Antibody Fv variants against a cytochrome c biogenesis protein

The target is a cytochrome c biogenesis protein from the FCB group of bacteria. The site is mostly strands and loops, where aromatic and aliphatic side chains lie beside a loop rich in charged residues.

Target sequence: MVFGAISFMQNNIAYVSAKAAEQTTRTVQVKGSWVKDMKTFYDPNTNTFHFYMMDDQKTILPVVLAGAKPNNFEIANDVVAKGRYEDGAFQASEVLTKCPSKYQSKTGPQASTQQASSSYN

Starting Fv: VH: QVQLVQSGAEVKKPGSSVKVSCKASGGSFSYNSIHWVRQAPGQGLEWMGIILPSYDEAYYNQRFKGRVTITADESTSTAYMELSSLRSEDTAVYYCARNPGTPETDIGMTVWGQGTLVTVSS VL: DIVMTQTPLSLSVTPGQPASISCRSSQSVLFGKTLSLLHWYLQKPGQSPQLLIYEASNRFSGVPDRFSGSGSGTDFTLKISRVEAEDVGVYYCMQSLQYPYTFGQGTKLEIK

A model of the two together, with the target as the first chain:
Amino acid sequence: MVFGAISFMQNNIAYVSAKAAEQTTRTVQVKGSWVKDMKTFYDPNTNTFHFYMMDDQKTILPVVLAGAKPNNFEIANDVVAKGRYEDGAFQASEVLTKCPSKYQSKTGPQASTQQASSSYN
Amino acid sequence: QVQLVQSGAEVKKPGSSVKVSCKASGGSFSYNSIHWVRQAPGQGLEWMGIILPSYDEAYYNQRFKGRVTITADESTSTAYMELSSLRSEDTAVYYCARNPGTPETDIGMTVWGQGTLVTVSS
Amino acid sequence: DIVMTQTPLSLSVTPGQPASISCRSSQSVLFGKTLSLLHWYLQKPGQSPQLLIYEASNRFSGVPDRFSGSGSGTDFTLKISRVEAEDVGVYYCMQSLQYPYTFGQGTKLEIK
């Protein structure tokens, strides 16, 4: 309708719940944690890492991450997946991991893989 | 080497509750999920839910509408499934099952308990 | 919920003859592009279920090579190249892509 309504989303990629991510094809971010007892799988043919995450509303979201498993994936408290829902899974271009430490307030990324994730403070 | 041993058969009245136990021996209890699956007489298998013992978190089939509670006690390597507001349709054999692997090696339910018959009758 | 549909629901086979069981899911059980989270179980009379085939085509430890699985996405087949007396029981497919995990109705295999 109005120009202002369209432009409000151009500044940032929105954080949404897992359920909301399933209802849109826009690029969004979902914050949650890795579900440790569900399947993980690296497909060398497509260079993708597959896992499940759970948001704060306890919704489980299957994730397909471009690239290999992030180096600090298993010790991270939280993950943020950036991507869009497609073909029954959240197709993530990036996963950010948050390490447990006051050092996480640093501004530099804690790198795990170039395509798949970066650290944040 | 991993074994799951369940509690014995029970006869219950409609409207009551039943709690079935599943004791694991061999392997690590904390790193493996425990599933619950039931089978009514002459019928197929129905997944009820799962617990992640390390996190004390459970996920349920919504078909049971909050009547099922799954818990675990790491100190005794025992999982429990409690089904409340019992109906005659809940008459079934109840199984626990687990995968004694990691997320990368998880291939589903590889070890099953012997089953526990729960009969609900007036 | 993902509905798993098996055909046939009952099968009577002469020993030494092949058997084939189909499983169809109401939506893809493909995790990513290559991994089908579809498994086959056998429940022998009076016993708990046991895993036969995992992830569509992999035989579980100790399963004879006369059992094979195939298919991807939504359509799957379990084959027994030569049925033996010990193969009697009910066969179930199951998907583990999402909760709730769901089983097919079962296929009862009997010996003629």
């Amino acid at each position: 309708m109005v120009f202002g309504a369209i432009s409000f989303m151009q500044n940032n990629i929105a954080y949404v719940s897992a359920k909301a991510a399933e209802q849109t094809t826009r690029t969004v971010q979902v914050k949650g944690s890795w579900v440790k007892d569900m399947k993980t799988f690296y497909d060398p043919n497509t260079n993708t890492f597959h896992f499940y995450m759970m948001d704060d509303q306890k919704t489980i979201l299957p994730v397909v991450l471009a690239g290999a498993k992030p180096n600090n994936f298993e010790i991270a408290n939280d993950v943020v997946a950036k991507g869009r829902y497609e073909d029954g899974a959240f197709q993530a271009s990036e996963v950010l991991t948050k390490c447990p430490s006051k050092y996480q307030s640093k501004t530099g990324p804690q790198a795990s893989t170039q395509q798949a994730s970066s650290s944040y403070n | 080497q991993v074994q799951l041993v369940q509690s014995g058969a029970e006869v219950k009245k409609p409207g009551s509750s039943v709690k079935v136990s599943c004791k694991a021996s061999g392997g690590s209890f904390s790193y493996n999920s425990i599933h619950w699956v039931r089978q009514a007489p002459g019928q197929g298998l129905e997944w009820m839910g799962i617990i992640l013992p390390s996190y004390d978190e459970a996920y349920y089939n919504q078909r049971f509408k909050g009547r099922v509670t799954i818990t675990a006690d790491e100190s005794t390597s025992t999982a429990y499934m409690e089904l409340s507001s019992l109906r005659s349709e809940d008459t079934a054999v109840y199984y626990c099952a687990r995968n004694p692997g990691t997320p990368e090696t998880d291939i589903g339910m590889t070890v099953w308990g012997q089953g526990t018959l729960v009969t609900v009758s007036s | 919920d993902i509905v798993m549909t098996q055909t046939p629901l009952s099968l009577s086979v002469t020993p030494g003859q092949p058997a084939s069981i189909s499983c169809r899911s109401s939506q893809s059980v493909l995790f990513g592009k290559t991994l089908s989270l579809l498994h086959w179980y056998l429940q022998k009379p009076g016993q708990s279920p046991q895993l036969l085939i995992y992830e569509a085509s992999n035989r579980f430890s100790g399963v004879p090579d006369r059992f094979s699985g195939s298919g991807s996405g939504t359509d799957f087949t379990l084959k027994i190249s030569r049925v033996e007396a010990e193969d009697v029981g009910v066969y179930y497919c199951m998907q583990s892509l999402q909760y709730p995990y769901t089983f097919g109705q079962g296929t009862k295999l009997e010996i003629k």

All structures here are models, and every effect on binding is predicted from them rather than measured. Numbering runs sequentially along each chain, with no antibody scheme applied. Each variant is made from, and compared with, the best design so far, called the reference.

In the starting model, heavy-chain CDR-H1 and CDR-H2 meet target K36 and D37, while CDR-H3 runs along target K39 and T40. Light-chain CDR-L1 covers target F41, H50, F51 and Y52, and CDR-L3 reaches target M38, Y52 and I60.

1. With light-chain L97F+Y99L, predicted binding is greatly improved. Both positions are in CDR-L3. The phenylalanine keeps the backbone hydrogen bond that leucine makes to target Y52 and adds packing against target P62. At position 99, leucine retains the tyrosine's contact with target M38 but gives up I60. CDR-H2 also adjusts: heavy-chain P53 and S54 now meet target D37 and K36, respectively, and heavy-chain Y55 trades packing on target K36 for a hydrogen bond to the backbone of target S33. An aromatic ring against proline is a plausible source of the gain, but neither replacement is tested alone. Both are carried forward in the new reference.

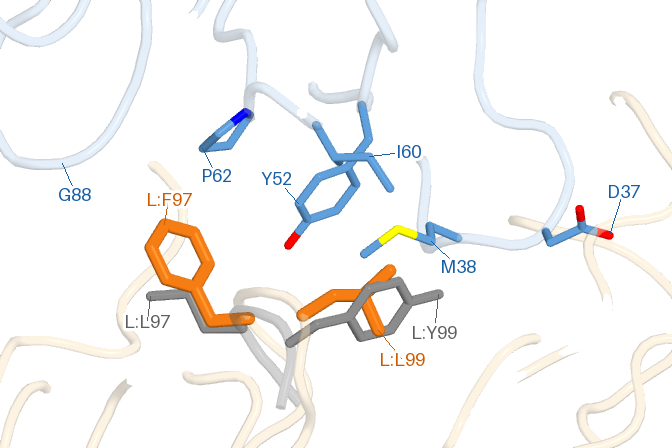
Light-chain L97F+Y99L near target M38, Y52, I60 and P62, with old side chains in gray, new ones in orange and target residues in blue. Throughout, dashed lines are the polar contacts of just the one model drawn; only those that persist from model to model count as bonds in the text.

2. Heavy-chain P103Y comes out far behind in the prediction. In the reference, this CDR-H3 proline nestles against target W34, K36 and T40 and forms a backbone-to-backbone hydrogen bond with T40. The tyrosine variant cannot be placed reliably on the target, so its contacts are unknown. Proline is compact and restricts the backbone, and a large aromatic residue probably upsets both the fit and the loop shape. Proline stays.

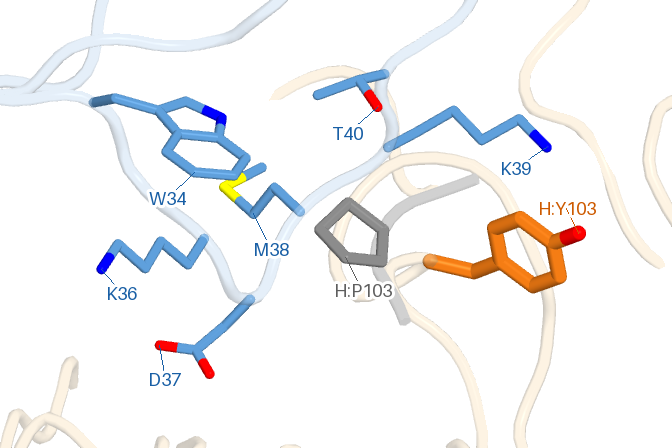
Heavy-chain P103Y laid onto the reference pose, beside target W34, K36 and T40.

3. Heavy-chain D106L + light-chain L99W is computed to be unfavorable. The CDR-H3 leucine preserves the aspartate's backbone hydrogen bond to target K39 and adds packing on target D37, M38 and K39. The CDR-L3 tryptophan reaches target V35 and I60 as well as M38. Elsewhere, light-chain F31 gains contacts and the CDR-H2 adjustments of variant 1 are reversed. The extra packing does not pay off, perhaps because an acidic residue suits the surroundings of a lysine better than leucine does, though the tryptophan could also be responsible. Neither replacement is kept.

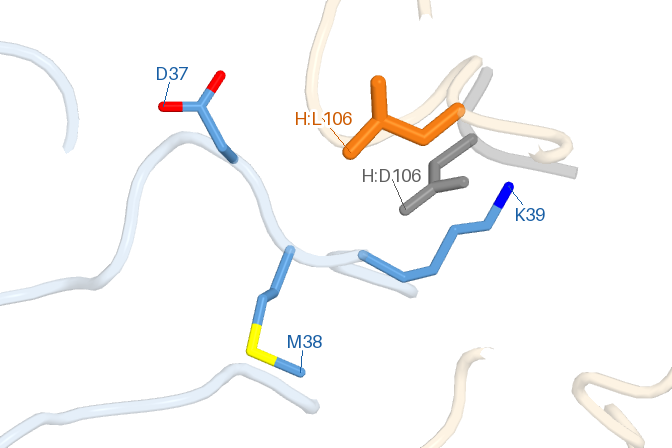
Heavy-chain D106L with target D37, M38 and K39.

4. Predicted binding is stronger with heavy-chain Y31Q. The CDR-H1 tyrosine only grazes target D37, and the glutamine makes no consistent contact with the target, so the contacts do not explain the gain. A smaller polar side chain may simply be easier to accommodate at the rim than a ring with little to rest on. This variant becomes the reference.

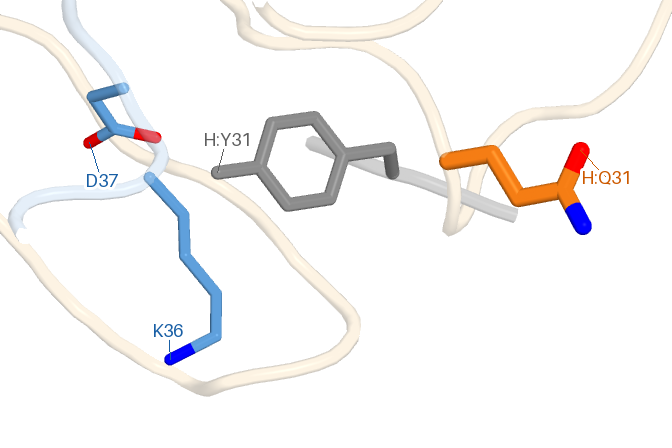
Heavy-chain Y31Q near target K36 and D37.

5. Heavy-chain S33A leaves predicted binding essentially unchanged. Serine and alanine both make only marginal contact with target D37 from CDR-H1, which suggests that the hydroxyl contributes little. Other contacts shuffle without a net effect. Heavy-chain Y59 picks up target K58, for example, while light-chain L37 loses target K39 and light-chain L99 and Y101 lose target M38. The reference keeps its serine.

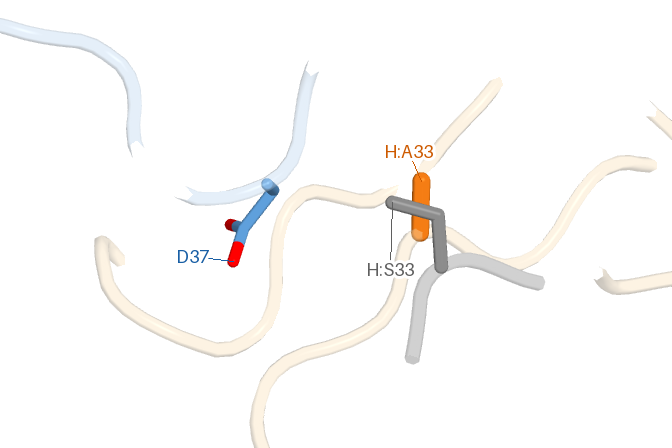
Heavy-chain S33A beside target D37, with the reference binder laid onto the variant's pose.

6. For light-chain L37K, predicted binding is sharply reduced. The CDR-L1 leucine lies against target K39, whose long hydrocarbon stem is a reasonable partner for a nonpolar side chain. No dependable model of the complex emerges with lysine. The likely problem is a positive charge placed next to target K39, where it could also disturb that residue's salt bridge with light-chain E55. The replacement is dropped.

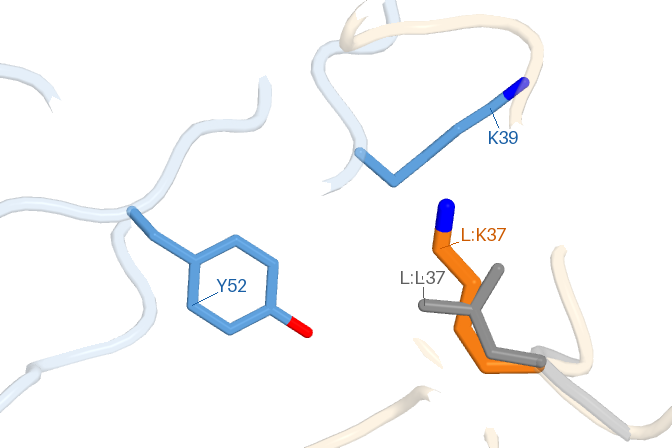
Light-chain L37K laid onto the reference pose, with target K39 and Y52.

7. Light-chain S96N comes out about level with the reference in the prediction. Either side chain at this CDR-L3 position just brushes target Y52, so exchanging one small polar residue for another changes little locally. Light-chain L99 and Y101 again lose their packing on target M38 with no clear cost, suggesting that those contacts are not decisive. The reference is retained.

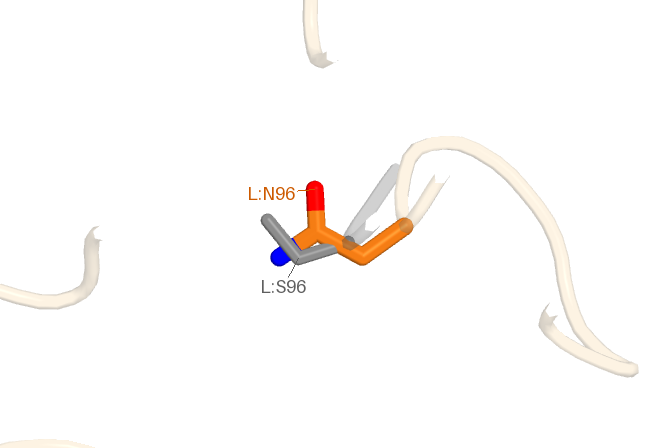
Light-chain S96N, with no target residue close enough to be drawn.

8. Light-chain F97Y makes predicted binding much weaker. The backbone hydrogen bond to target Y52 survives, and the tyrosine adds a hydrogen bond to the backbone of target G88. However, the ring no longer packs against target P62, and light-chain F31 loses target V63 and V64. It seems that satisfying the hydroxyl draws the ring off its nonpolar partner, and the new hydrogen bond is worth less than the lost packing. Phenylalanine stays.

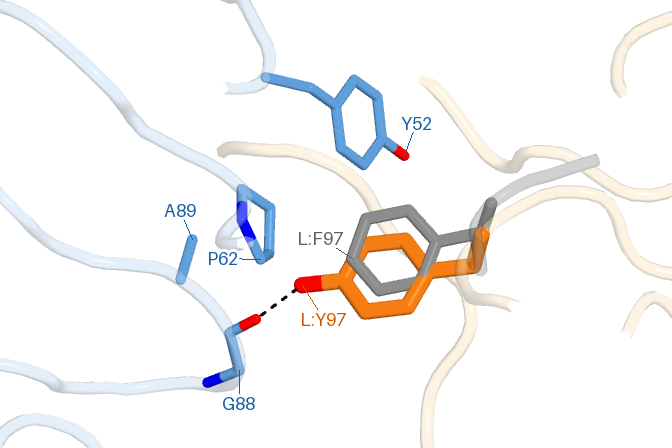
Light-chain F97Y among target Y52, P62, G88 and A89.

9. Heavy-chain I50M + light-chain F97I is computed to be strongly unfavorable. In the reference, heavy-chain I50 in CDR-H2 has no persistent target contact, whereas light-chain F97 engages target Y52 and P62. The variant's placement is too uncertain to read contacts from. A shorter, branched isoleucine may fail to cover the proline as a flat ring does, but the methionine could also disturb packing within the Fv, and the two effects cannot be separated. Both are discarded.

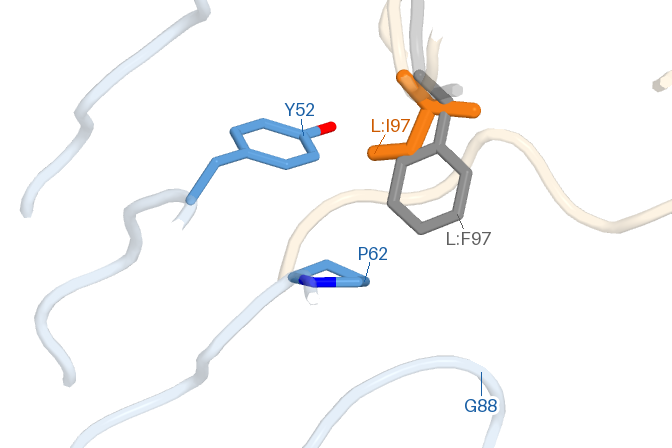
Light-chain F97I laid onto the reference pose, near target Y52, P62 and G88.

10. Heavy-chain E104V + light-chain K33S falls far behind in the prediction. The CDR-H3 glutamate rests on target T40 and forms a salt bridge with target K69, although it is also near the like-charged target E74. Valine removes that possible repulsion along with both useful contacts, making only a backbone hydrogen bond to target K39. In CDR-L1, the lysine's packing on target T46 gives way to hydrogen bonds between serine and target D43, and light-chain F31 loses target P62, V63 and V64. Both the missing salt bridge and the reduced packing are plausible causes. The reference stands.

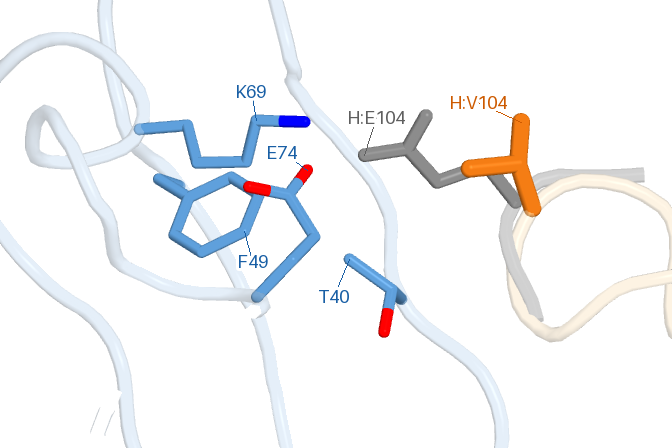
Heavy-chain E104V with target T40, F49, K69 and E74.

11. Predicted binding is also much weaker with heavy-chain E104P. This variant settles into no trustworthy arrangement on the target. Proline cannot replace the glutamate's salt bridge to target K69, and directly after heavy-chain P103 it may also distort CDR-H3. Together with variant 10, this suggests that the acid is useful despite the nearby target E74, though neither variant tests charge alone. Glutamate is kept.

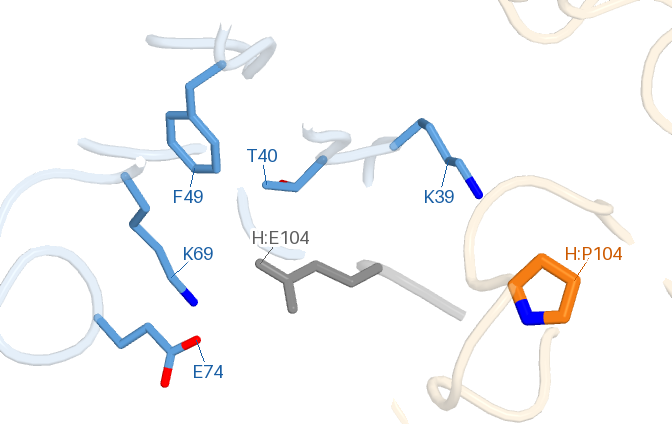
Heavy-chain E104P laid onto the reference pose, near target K39, T40, K69 and E74.

12. Heavy-chain P103L greatly reduces predicted binding. The reference proline packs against target W34 and K36 and pairs its backbone with target T40, while the leucine variant yields no reliable complex. Since an aliphatic replacement fares poorly just as the aromatic one does, hydrophobicity is apparently not enough. The position probably depends on proline's compact shape and backbone restraint, and the reference keeps it.

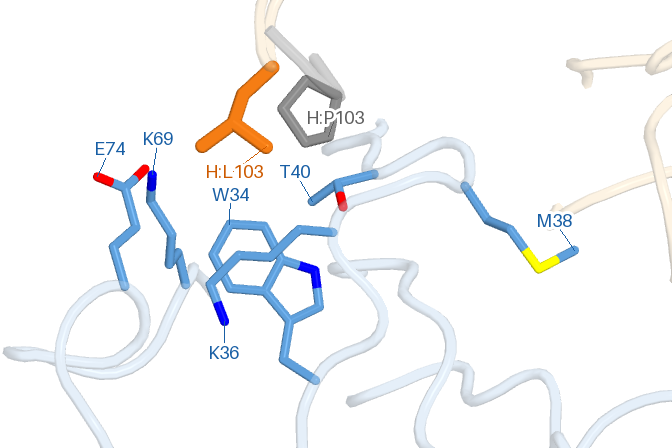
Heavy-chain P103L laid onto the reference pose, beside target W34, K36, M38 and T40.

13. Heavy-chain S33L + light-chain S96L is computed to be highly unfavorable. The heavy-chain leucine presses against target D37 and M38, where serine only skims D37, while the light-chain leucine remains as marginal to target Y52 as its serine is. The Fv shifts on the target, and light-chain L99 and Y101 lose target M38. That loss also occurs in the neutral variants 5 and 7, so it is unlikely to be the whole explanation. Crowding at heavy-chain position 33 would fit the tolerance for alanine there, but the light-chain replacement may contribute. Neither is carried forward.

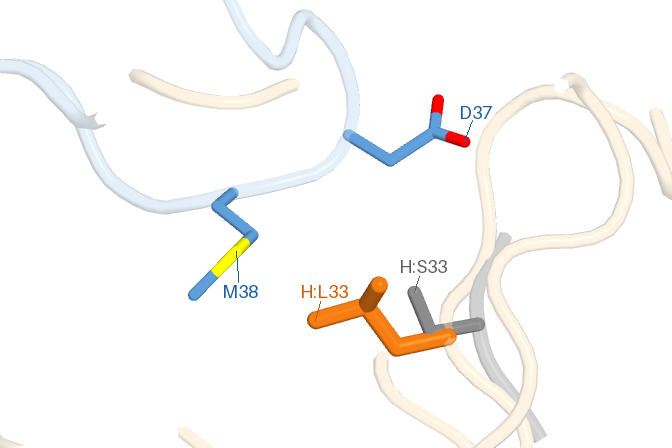
Heavy-chain S33L near target D37 and M38, with the reference binder laid onto the variant's pose.

14. Heavy-chain Y55E comes out ahead in the prediction. In the current reference, this CDR-H2 tyrosine has no stable contact with the target. Glutamate both packs against target K36 and forms a salt bridge with it. The gain probably comes from exchanging an idle ring for a charge that complements the nearby lysine. The replacement is kept.

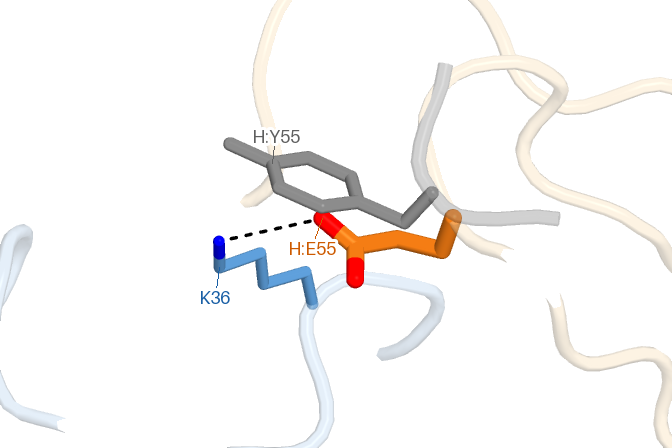
Heavy-chain Y55E with target K36.

Variant 14 is the best design overall. It carries heavy-chain Y31Q+Y55E and light-chain L97F+Y99L, its interface is modelled with confidence, and its predicted binding is far stronger than that of the starting Fv.

Final Fv: VH: QVQLVQSGAEVKKPGSSVKVSCKASGGSFSQNSIHWVRQAPGQGLEWMGIILPSEDEAYYNQRFKGRVTITADESTSTAYMELSSLRSEDTAVYYCARNPGTPETDIGMTVWGQGTLVTVSS VL: DIVMTQTPLSLSVTPGQPASISCRSSQSVLFGKTLSLLHWYLQKPGQSPQLLIYEASNRFSGVPDRFSGSGSGTDFTLKISRVEAEDVGVYYCMQSFQLPYTFGQGTKLEIK

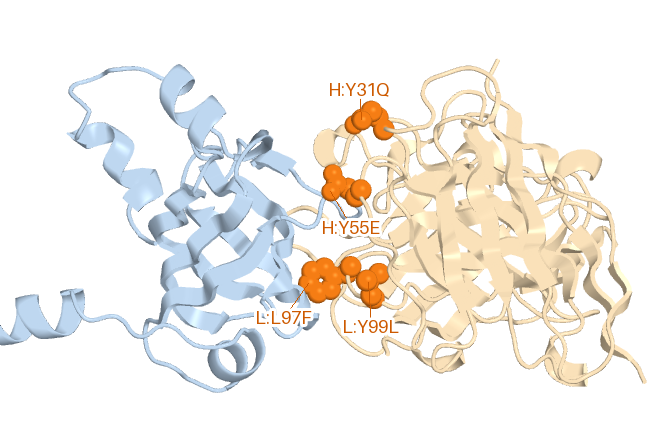
The final complex, with the target in pale blue, the Fv in pale orange and the side chains that differ from the start as orange spheres.

On this target's strands, the predictions favor nonpolar aromatic rings. Light-chain F31 spreads over target F41, H50 to Y52 and P62 to V64, and light-chain F97 adds packing on target P62. Leucine at light-chain 99, against target M38, accompanies them in the best design, though its separate contribution is unknown.

Around the target's lysines, the predictions favor acidic partners. Heavy-chain E55 pairs with target K36 and heavy-chain E104 with target K69. The final model also pairs heavy-chain E57 with target K58 and light-chain E55 with target K39, although no variant tests those two. Proline is preferred at heavy-chain 103, against target W34 and the T40 backbone, and leucine at light-chain 37, alongside target K39.

Where contact is marginal, modest side chains do well in the predictions: glutamine at heavy-chain 31, serine or alanine at heavy-chain 33, and serine or asparagine at light-chain 96. The changes to avoid are bulk at heavy-chain 103, loss of the acid at heavy-chain 104, a positive charge at light-chain 37 and a hydroxyl on the light-chain 97 ring. Larger hydrophobic residues around target D37 to K39 also call for caution, since both pairs that add them gain local packing yet are predicted to bind more weakly.